# Nanobody design against a FeoA-like domain protein

The target is the ferrous iron transporter FeoA-like domain-containing protein from Oxalobacteraceae.

Target sequence: MSQPPSTFLKTAAISNLAQLRKGDSATVIGLADDEGSAATFMKNRLQELGFTPGERIHVHAEAFPCKDPMAIRVGNSIFALRRREAARIYIAQNDNESD

Starting nanobody (VHH), numbered sequentially along the chain: QVQLVESGGGLVRPGGSLRLSCAASGSISYINGMGWYRQAPGKQRELVARISSGGDTEYADSVKGRFTISRDNAKNAVYLQMNSLKPEDTAVYYCNAWIESGFWGLYWGQGTQVTVSS

Structure prediction before any mutation:
């Protein structure tokens, strides 16, 4: 069953990196802005690793058997993240990638 | 600084056996999974066997029944017992591990050569 084409002005659904699997790619749109010193430390660390708006990311590998942690390519580097950490990274995948 | 070091490679005749070892060292908080991969000249690196922290295993079809992976969590080590070796098993063997040391990383060893020939 074909899906209708994406409408003009429609944005991709907002999701997070933890929803992806090995082989998936996306663009970072932002980081979670939770309260607390631990949350602020993690946000700053993810920014230092290169998870900033506009960056392309790719899920390079997943640990066995629970697929957690995951190895993420961002730029020329690969970093491993637990899925609970990856959930703090908001991403966009295009609605019309079926083309 | 986390490091993985392989050992136990060498030259062996067809039908022989080798035991590979790989130990992780450095500032390690936790090791999730460990595994063995191999790369023959001109070929892509391929999974041989991997083992989770809970002991779950996965093997490439080409080595099932001949190779056995095991780990010693107290020593942060993974082993590959290779029996009934064939010339097709000739490759550089690499270990890897998912290690938390401050942050998570997927780490690779430098490799150890296994050569099976008459």
């Amino acid at each position: 069953m074909s899906q209708p084409p994406s409408t003009f002005l429609k944005t991709a659904a907002i999701s997070n990196l933890a929803q992806l699997r090995k082989g998936d790619s996306a663009t970072v749109i932002g980081l979670a802005d939770d309260e607390g010193s631990a949350a602020t430390f993690m946000k700053n660390r993810l920014q230092e690793l290169g998870f900033t708006p506009g960056e392309r990311i790719h899920v390079h590998a997943e640990a066995f058997p629970c697929k957690d942690p995951m190895a993420i390519r961002v730029g020329n580097s690969i970093f491993a993240l637990r899925r609970r950490e990856a959930a703090r990274i908001y991403i966009a995948q295009n609605d019309n990638e079926s083309d | 600084q986390v490091q993985l070091v392989e050992s136990g490679g060498g030259l062996v005749r067809p039908g022989g056996s080798l035991r590979l070892s790989c130990a992780a060292s450095g500032s390690i908080s936790y090791i999730n999974g460990m595994g063995w991969y191999r790369q023959a000249p001109g070929k892509q690196r391929e999974l041989v066997a991997r083992i989770s922290s809970g002991g779950d295993t996965e093997y490439a079809d080409s080595v099932k029944g001949r190779f056995t992976i095991s780990r010693d969590n107290a020593k942060n080590a993974v082993y590959l017992q290779m029996n009934s070796l064939k010339p097709e098993d000739t490759a550089v063997y690499y270990c890897n591990a998912w290690i938390e040391s401050g942050f998570w990383g997927l780490y690779w060893g430098q490799g150890t050569q296994v050569t099976v020939s008459s």

All structures and outcomes here are computed predictions, with no measured affinity behind them.

## The nanobody's binding loops

Candidate 1 makes two swaps in the binder's CDR3, W98→R and F103→L. Neither aromatic residue has assignable contacts, because the starting nanobody cannot be placed reliably on the target. The pair is predicted to be deleterious, so the start remains the parent sequence, the design that each candidate is built from and compared with. The placement stays too uncertain to show why.

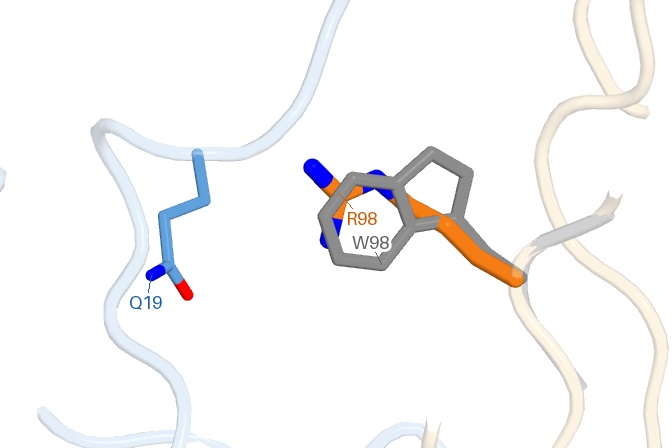
W98→R is shown near target Q19, with the old binder laid onto the new pose, the old side chain gray, the new one orange and the target residue blue. Throughout, dashed lines are the polar contacts of just the one model drawn; a bond that most other predictions lack is treated as absent in the text.

Candidate 2 combines N32→T in CDR1 with R50→G in CDR2, both at positions with no established target partner. It is expected to be a weaker binder. No dependable pose emerges, and the effect of losing the amide cannot be separated from that of losing the long, charged side chain.

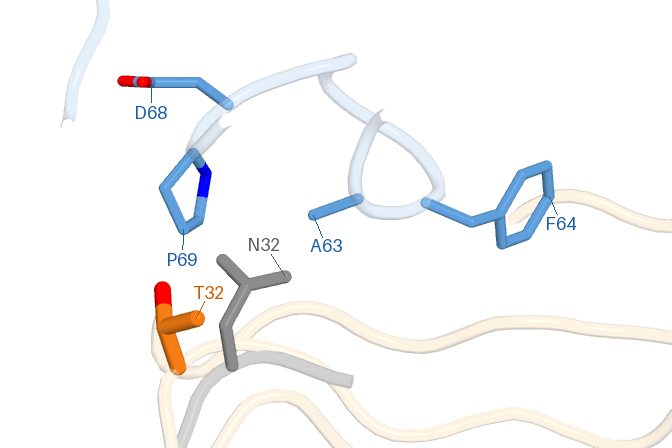
N32→T is shown with target A63, F64, D68 and P69.

## CDR3 aromatics and position 50 of CDR2

Candidate 3 changes adjacent CDR3 residues whose contacts are unknown, with W104→Y and G105→E. Together the swaps are expected to reduce affinity. They shrink a ring and replace a flexible glycine with an acid, but the unresolved complex does not reveal which change matters.

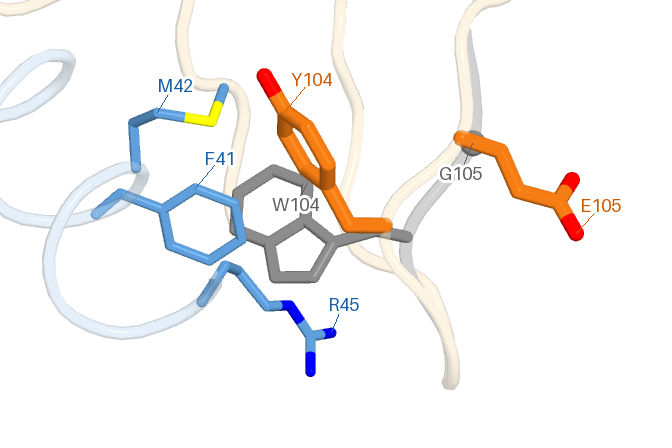
W104→Y and G105→E appear with target F41, M42 and R45, with the old binder laid onto the new pose.

Candidate 4 carries F103→I alone, exchanging a CDR3 ring without defined contacts for a branched aliphatic group. The swap is predicted to be deleterious. The pose is still uncertain, though the result hints that hydrophobicity alone is not enough at this position.

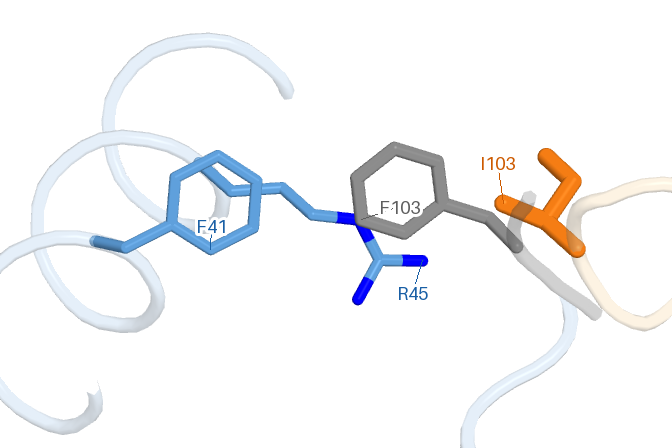
F103→I is shown with target F41 and R45.

Candidate 5, R50→T, puts a short, neutral residue in place of the CDR2 arginine, whose partners are likewise undefined. A weaker binder is expected. Length or charge may matter here, but there are no trustworthy contacts to support either reading.

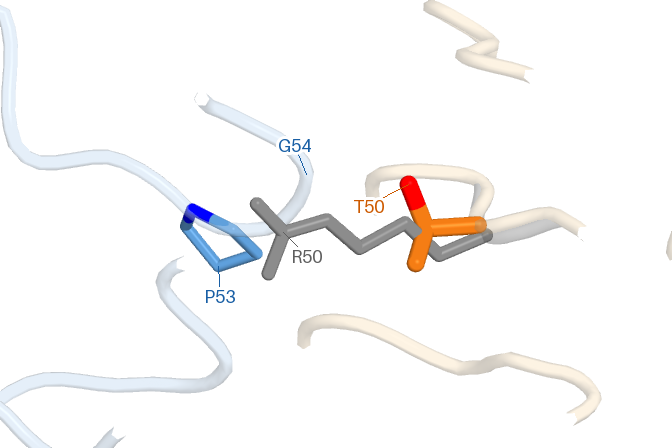
R50→T appears with target P53 and G54, with the old binder laid onto the new pose.

Candidate 6 introduces W104→Y and L106→Y in CDR3, where neither old residue has a settled place on the target. The pair is expected to enhance affinity greatly, and this candidate becomes the parent sequence.

The nanobody now adopts a well-defined pose. Its Y104 lies against target P69, A80 and R82 and hydrogen-bonds to that arginine, while its Y106 covers target strand residues H60, A61 and A71. Tyrosine plausibly suits this surface because small alanines leave room for a flat ring, and the hydroxyl tolerates a polar rim. W104→Y also appears in candidate 3, but with a different companion, so neither swap can take sole credit.

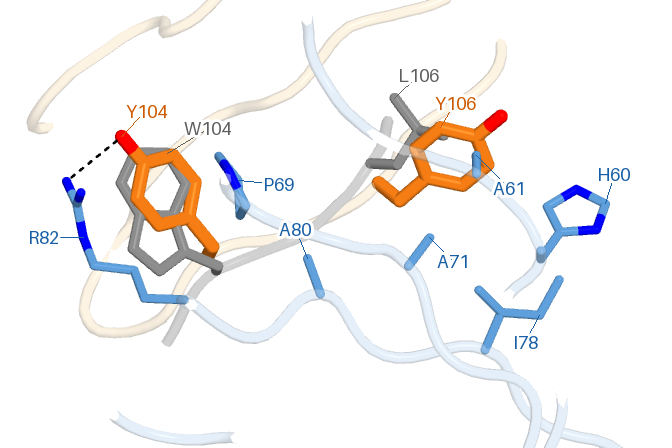
W104→Y and L106→Y are shown with target H60, A61, P69, A71, I78, A80 and R82.

Candidate 7 pairs R50→S with F103→E. In the parent sequence, binder R50 hydrogen-bonds to the backbone of target E62 and leans on target F64, while binder F103 rests against F41 and R45 on a target helix. The combination is predicted to be strongly deleterious, and the pose becomes unreliable. Serine is probably too short to reach the backbone, and glutamate may be a poor substitute for a ring even near an arginine. Either could account for the loss.

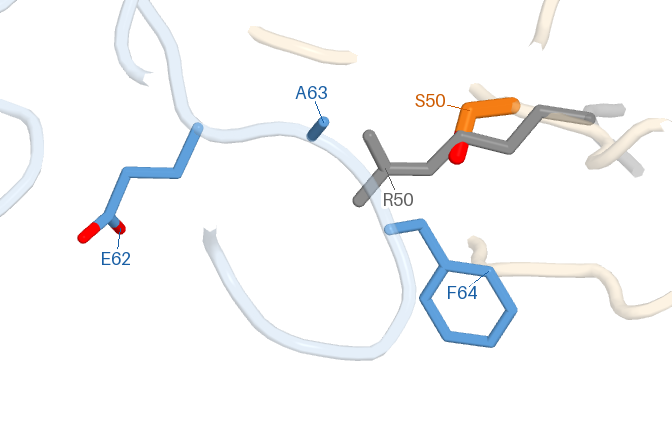
R50→S is shown with target E62, A63 and F64.

Candidate 8 makes only R50→W, replacing the same arginine beside target E62 and F64. It is expected to be a much weaker binder and has no settled pose. A rigid indole apparently cannot reproduce arginine's flexible reach and hydrogen-bond geometry, which glycine, threonine and serine also lack.

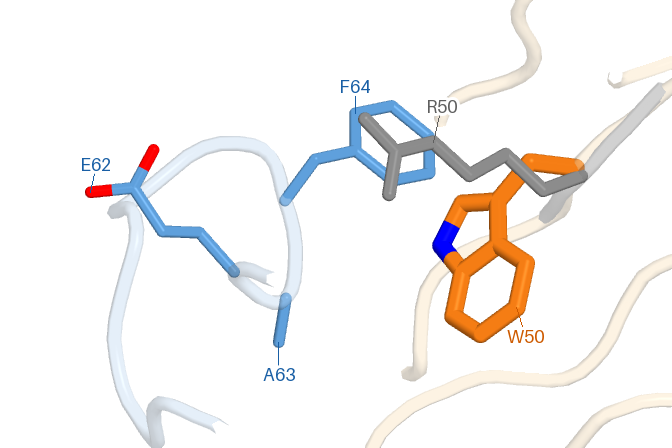
R50→W appears with target E62, A63 and F64, with the variant laid onto the earlier design's pose.

## The middle of CDR3 and the surroundings of target F64

Candidate 9 applies G102→E to a CDR3 glycine that makes no persistent contact with the target. The swap is predicted to be beneficial and joins the parent sequence. The glutamate finds no lasting partner either, and the hydrogen bond from binder Y104 to target R82 disappears, so the contacts do not explain the gain. One possibility is that replacing glycine restricts the loop to more useful shapes.

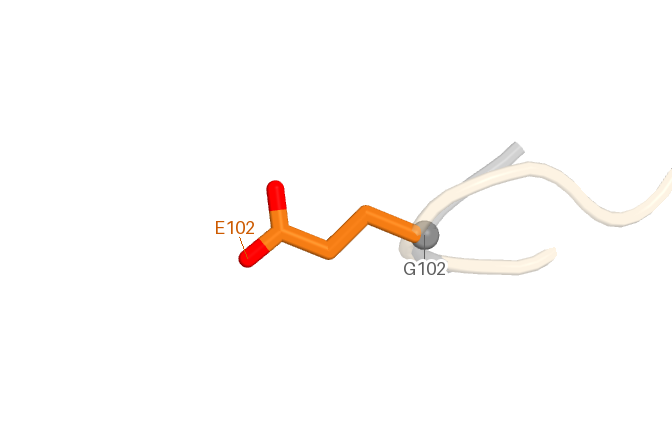
G102→E is shown with no target residue close enough to be drawn.

Candidate 10 combines S52→G in CDR2 with G105→N in CDR3. The serine sits against target F64, and the glycine just grazes target A80. A large reduction in affinity is expected, and the binder can no longer be placed with confidence. The first swap may remove support for the target's ring, and the second may crowd or strain CDR3, but their effects are not separated.

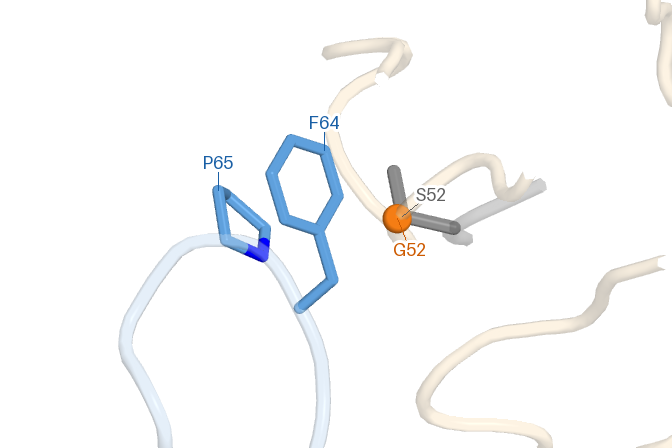
S52→G is shown with target F64 and P65.

Candidate 11, G33→T, adds a side chain at a CDR1 position with no consistent target contact. It is expected to be a stronger binder and becomes the parent sequence. The new T33 hydrogen-bonds to the backbone of target F64. This probably helps secure a target loop whose exposed ring is already held by CDR2, and the branched side chain may also stiffen CDR1.

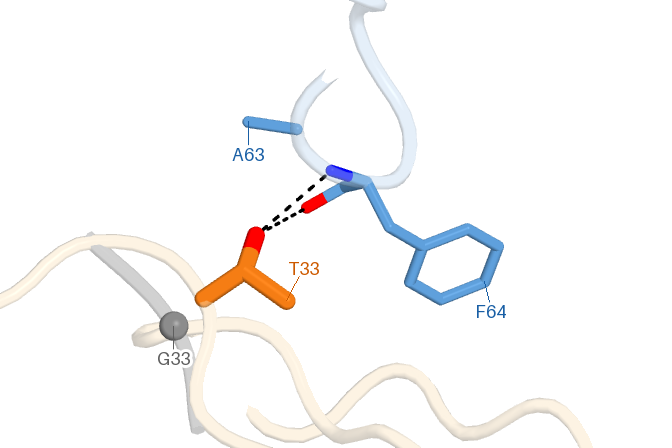
G33→T is shown with target A63 and F64.

Candidate 12 makes E100→Q and G105→P in CDR3. Binder E100 forms a salt bridge with target R82, while binder G105 lightly brushes target A80. These swaps are predicted to be highly deleterious, leaving no dependable pose. Glutamine removes the bridge's negative charge, and proline may forbid a backbone shape that glycine allows. Both explanations are plausible, and neither is tested alone.

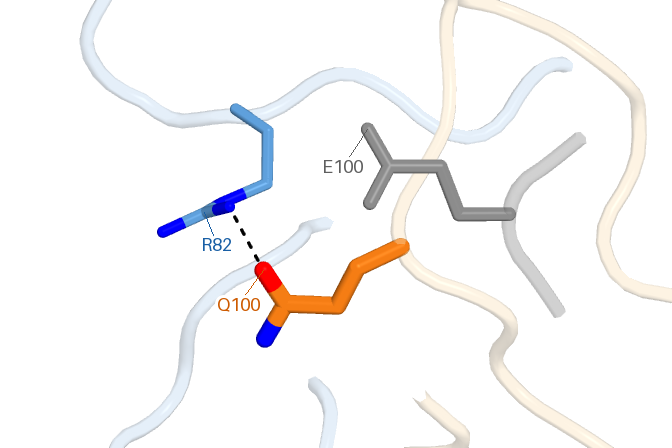
E100→Q is shown with target R82.

Candidate 13 brings E102→L to CDR3, where the glutamate now makes glancing contact with target F41. The swap is predicted to be neutral, and the parent sequence keeps E102. Leucine gains no stable contact. Since an acid and a hydrophobe fare about equally, the earlier gain here more likely comes from replacing glycine than from adding charge.

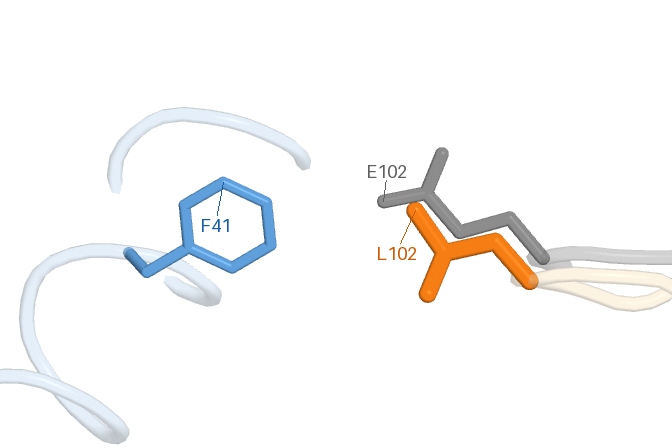
E102→L is shown with target F41.

Candidate 14, T33→H, replaces the CDR1 threonine that hydrogen-bonds to the backbone of target F64. A far weaker binder is expected, and its placement is uncertain. Histidine can form hydrogen bonds too, but its ring may be too large so close to the target backbone. The three residues tried suggest that glycine leaves a small space unused, threonine fits it and histidine overfills it.

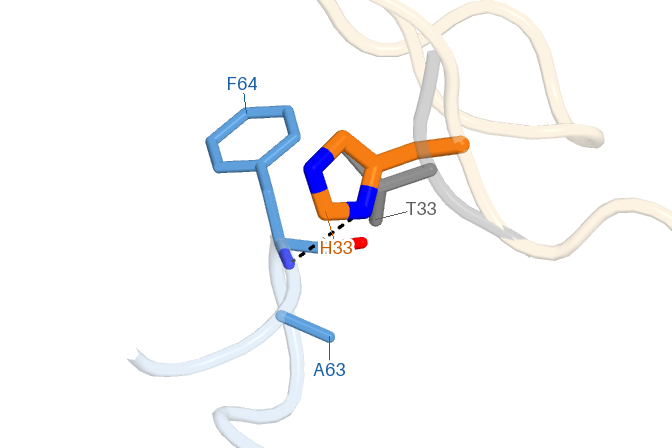
T33→H is shown with target A63 and F64.

Candidate 15 removes a methyl group through T57→S, at a CDR2 position on the fringe of target F64. The predicted effect is neutral, and T57 stays in the parent sequence. Serine keeps the same faint contact, which suggests that the methyl contributes little.

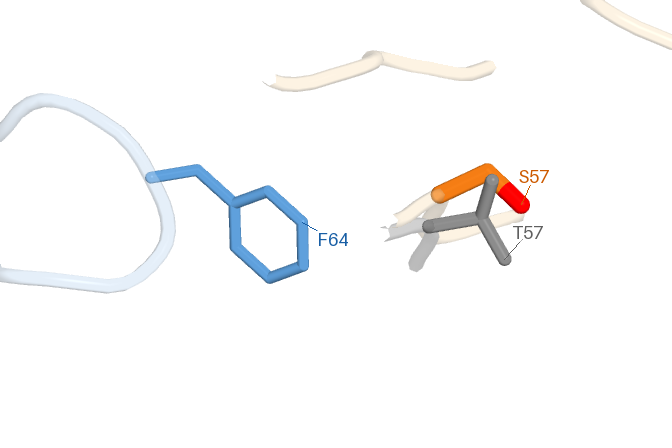
T57→S is shown with target F64.

## The target's strands and their connecting loop

Candidate 16 makes W98→F in CDR3. The tryptophan spreads across target A61, E62, A63, P69, M70, A71 and A80. The swap is expected to reduce affinity sharply. Phenylalanine still meets target P69, M70, A71 and A80 but loses the stretch from A61 to A63, and binder Y106 loses its contact with target I78. The smaller ring seems unable to span this surface, and the indole may also help position the nearby tyrosine.

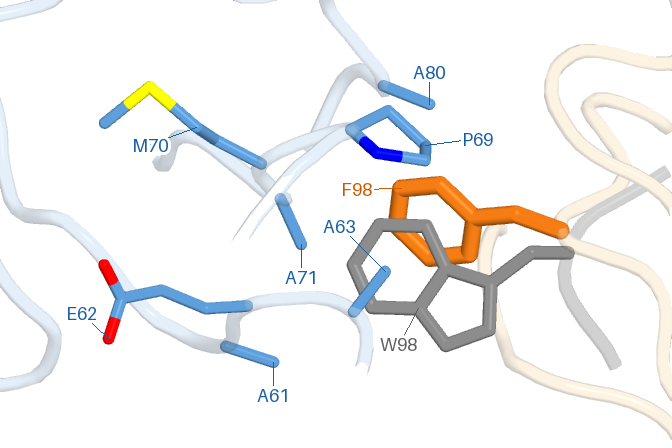
W98→F is shown with target A61, E62, A63, P69, M70, A71 and A80.

Candidate 17 introduces N32→R in CDR1, where the asparagine skims target A63, F64, D68 and P69. It is predicted to be strongly deleterious. Arginine keeps only light contact with target A63, D68 and P69, and forms no salt bridge with the aspartate. This small change in contacts does not explain so large a loss. Asparagine may help shape CDR1, an idea also compatible with the paired threonine swap in candidate 2.

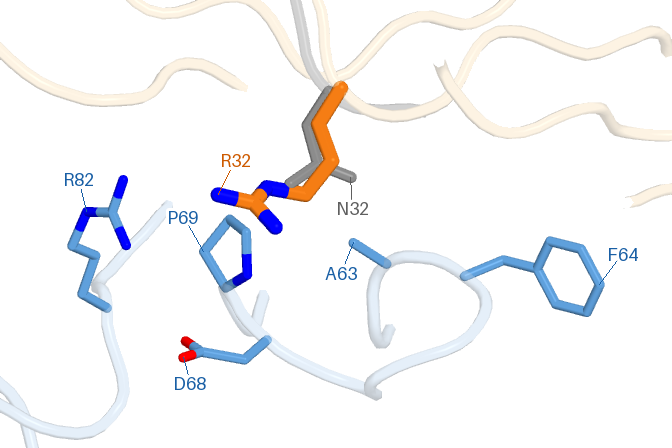
N32→R is shown with target A63, F64, D68, P69 and R82.

## The whole interface

The best design is candidate 11, which carries G33→T, G102→E, W104→Y and L106→Y. It has a confidently modelled interface and is expected to be a much stronger binder than the starting nanobody.

Final sequence: QVQLVESGGGLVRPGGSLRLSCAASGSISYINTMGWYRQAPGKQRELVARISSGGDTEYADSVKGRFTISRDNAKNAVYLQMNSLKPEDTAVYYCNAWIESEFYGYYWGQGTQVTVSS

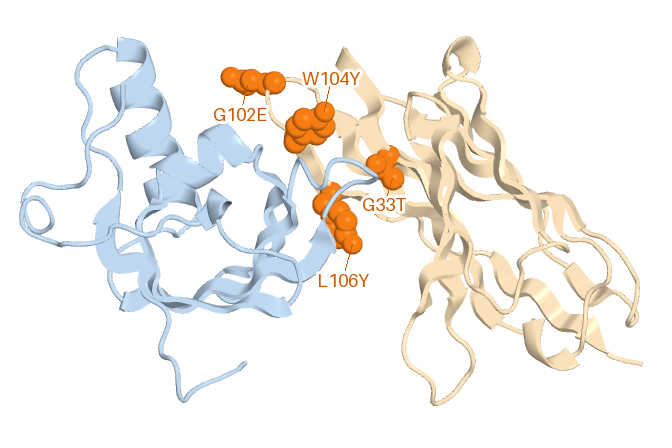
The final complex is shown with the target pale blue, the binder pale orange and the side chains that differ from the start as orange spheres.

The predictions favor broad aromatic coverage of the target's strands around A61, A71 and A80. Binder W98 is central, and phenylalanine is a poor substitute. Tyrosines at binder positions 104 and 106, supported as a pair, extend that coverage toward target R82, H60 and I78. Binder F103 meets the target helix at F41 and R45, and binder E100 supplies an acid for target R82, although the need for that charge is not isolated.

Around target F64, the predictions favor polar side chains of a length that suits the target backbone: a small threonine at binder position 33 and a long arginine at 50. Binder S52, D56 and E58 add packing against the target's ring. Binder position 57 accepts serine or threonine, and position 102 accepts glutamate or leucine, with glycine less favored.

The changes to avoid in the binder, on these predictions, are a smaller ring at 98, a bulky residue at 33, arginine at 32, and the loss of R50 or F103. Binder G105 is also worth keeping, with the caveat that every unfavorable swap there comes alongside a second change.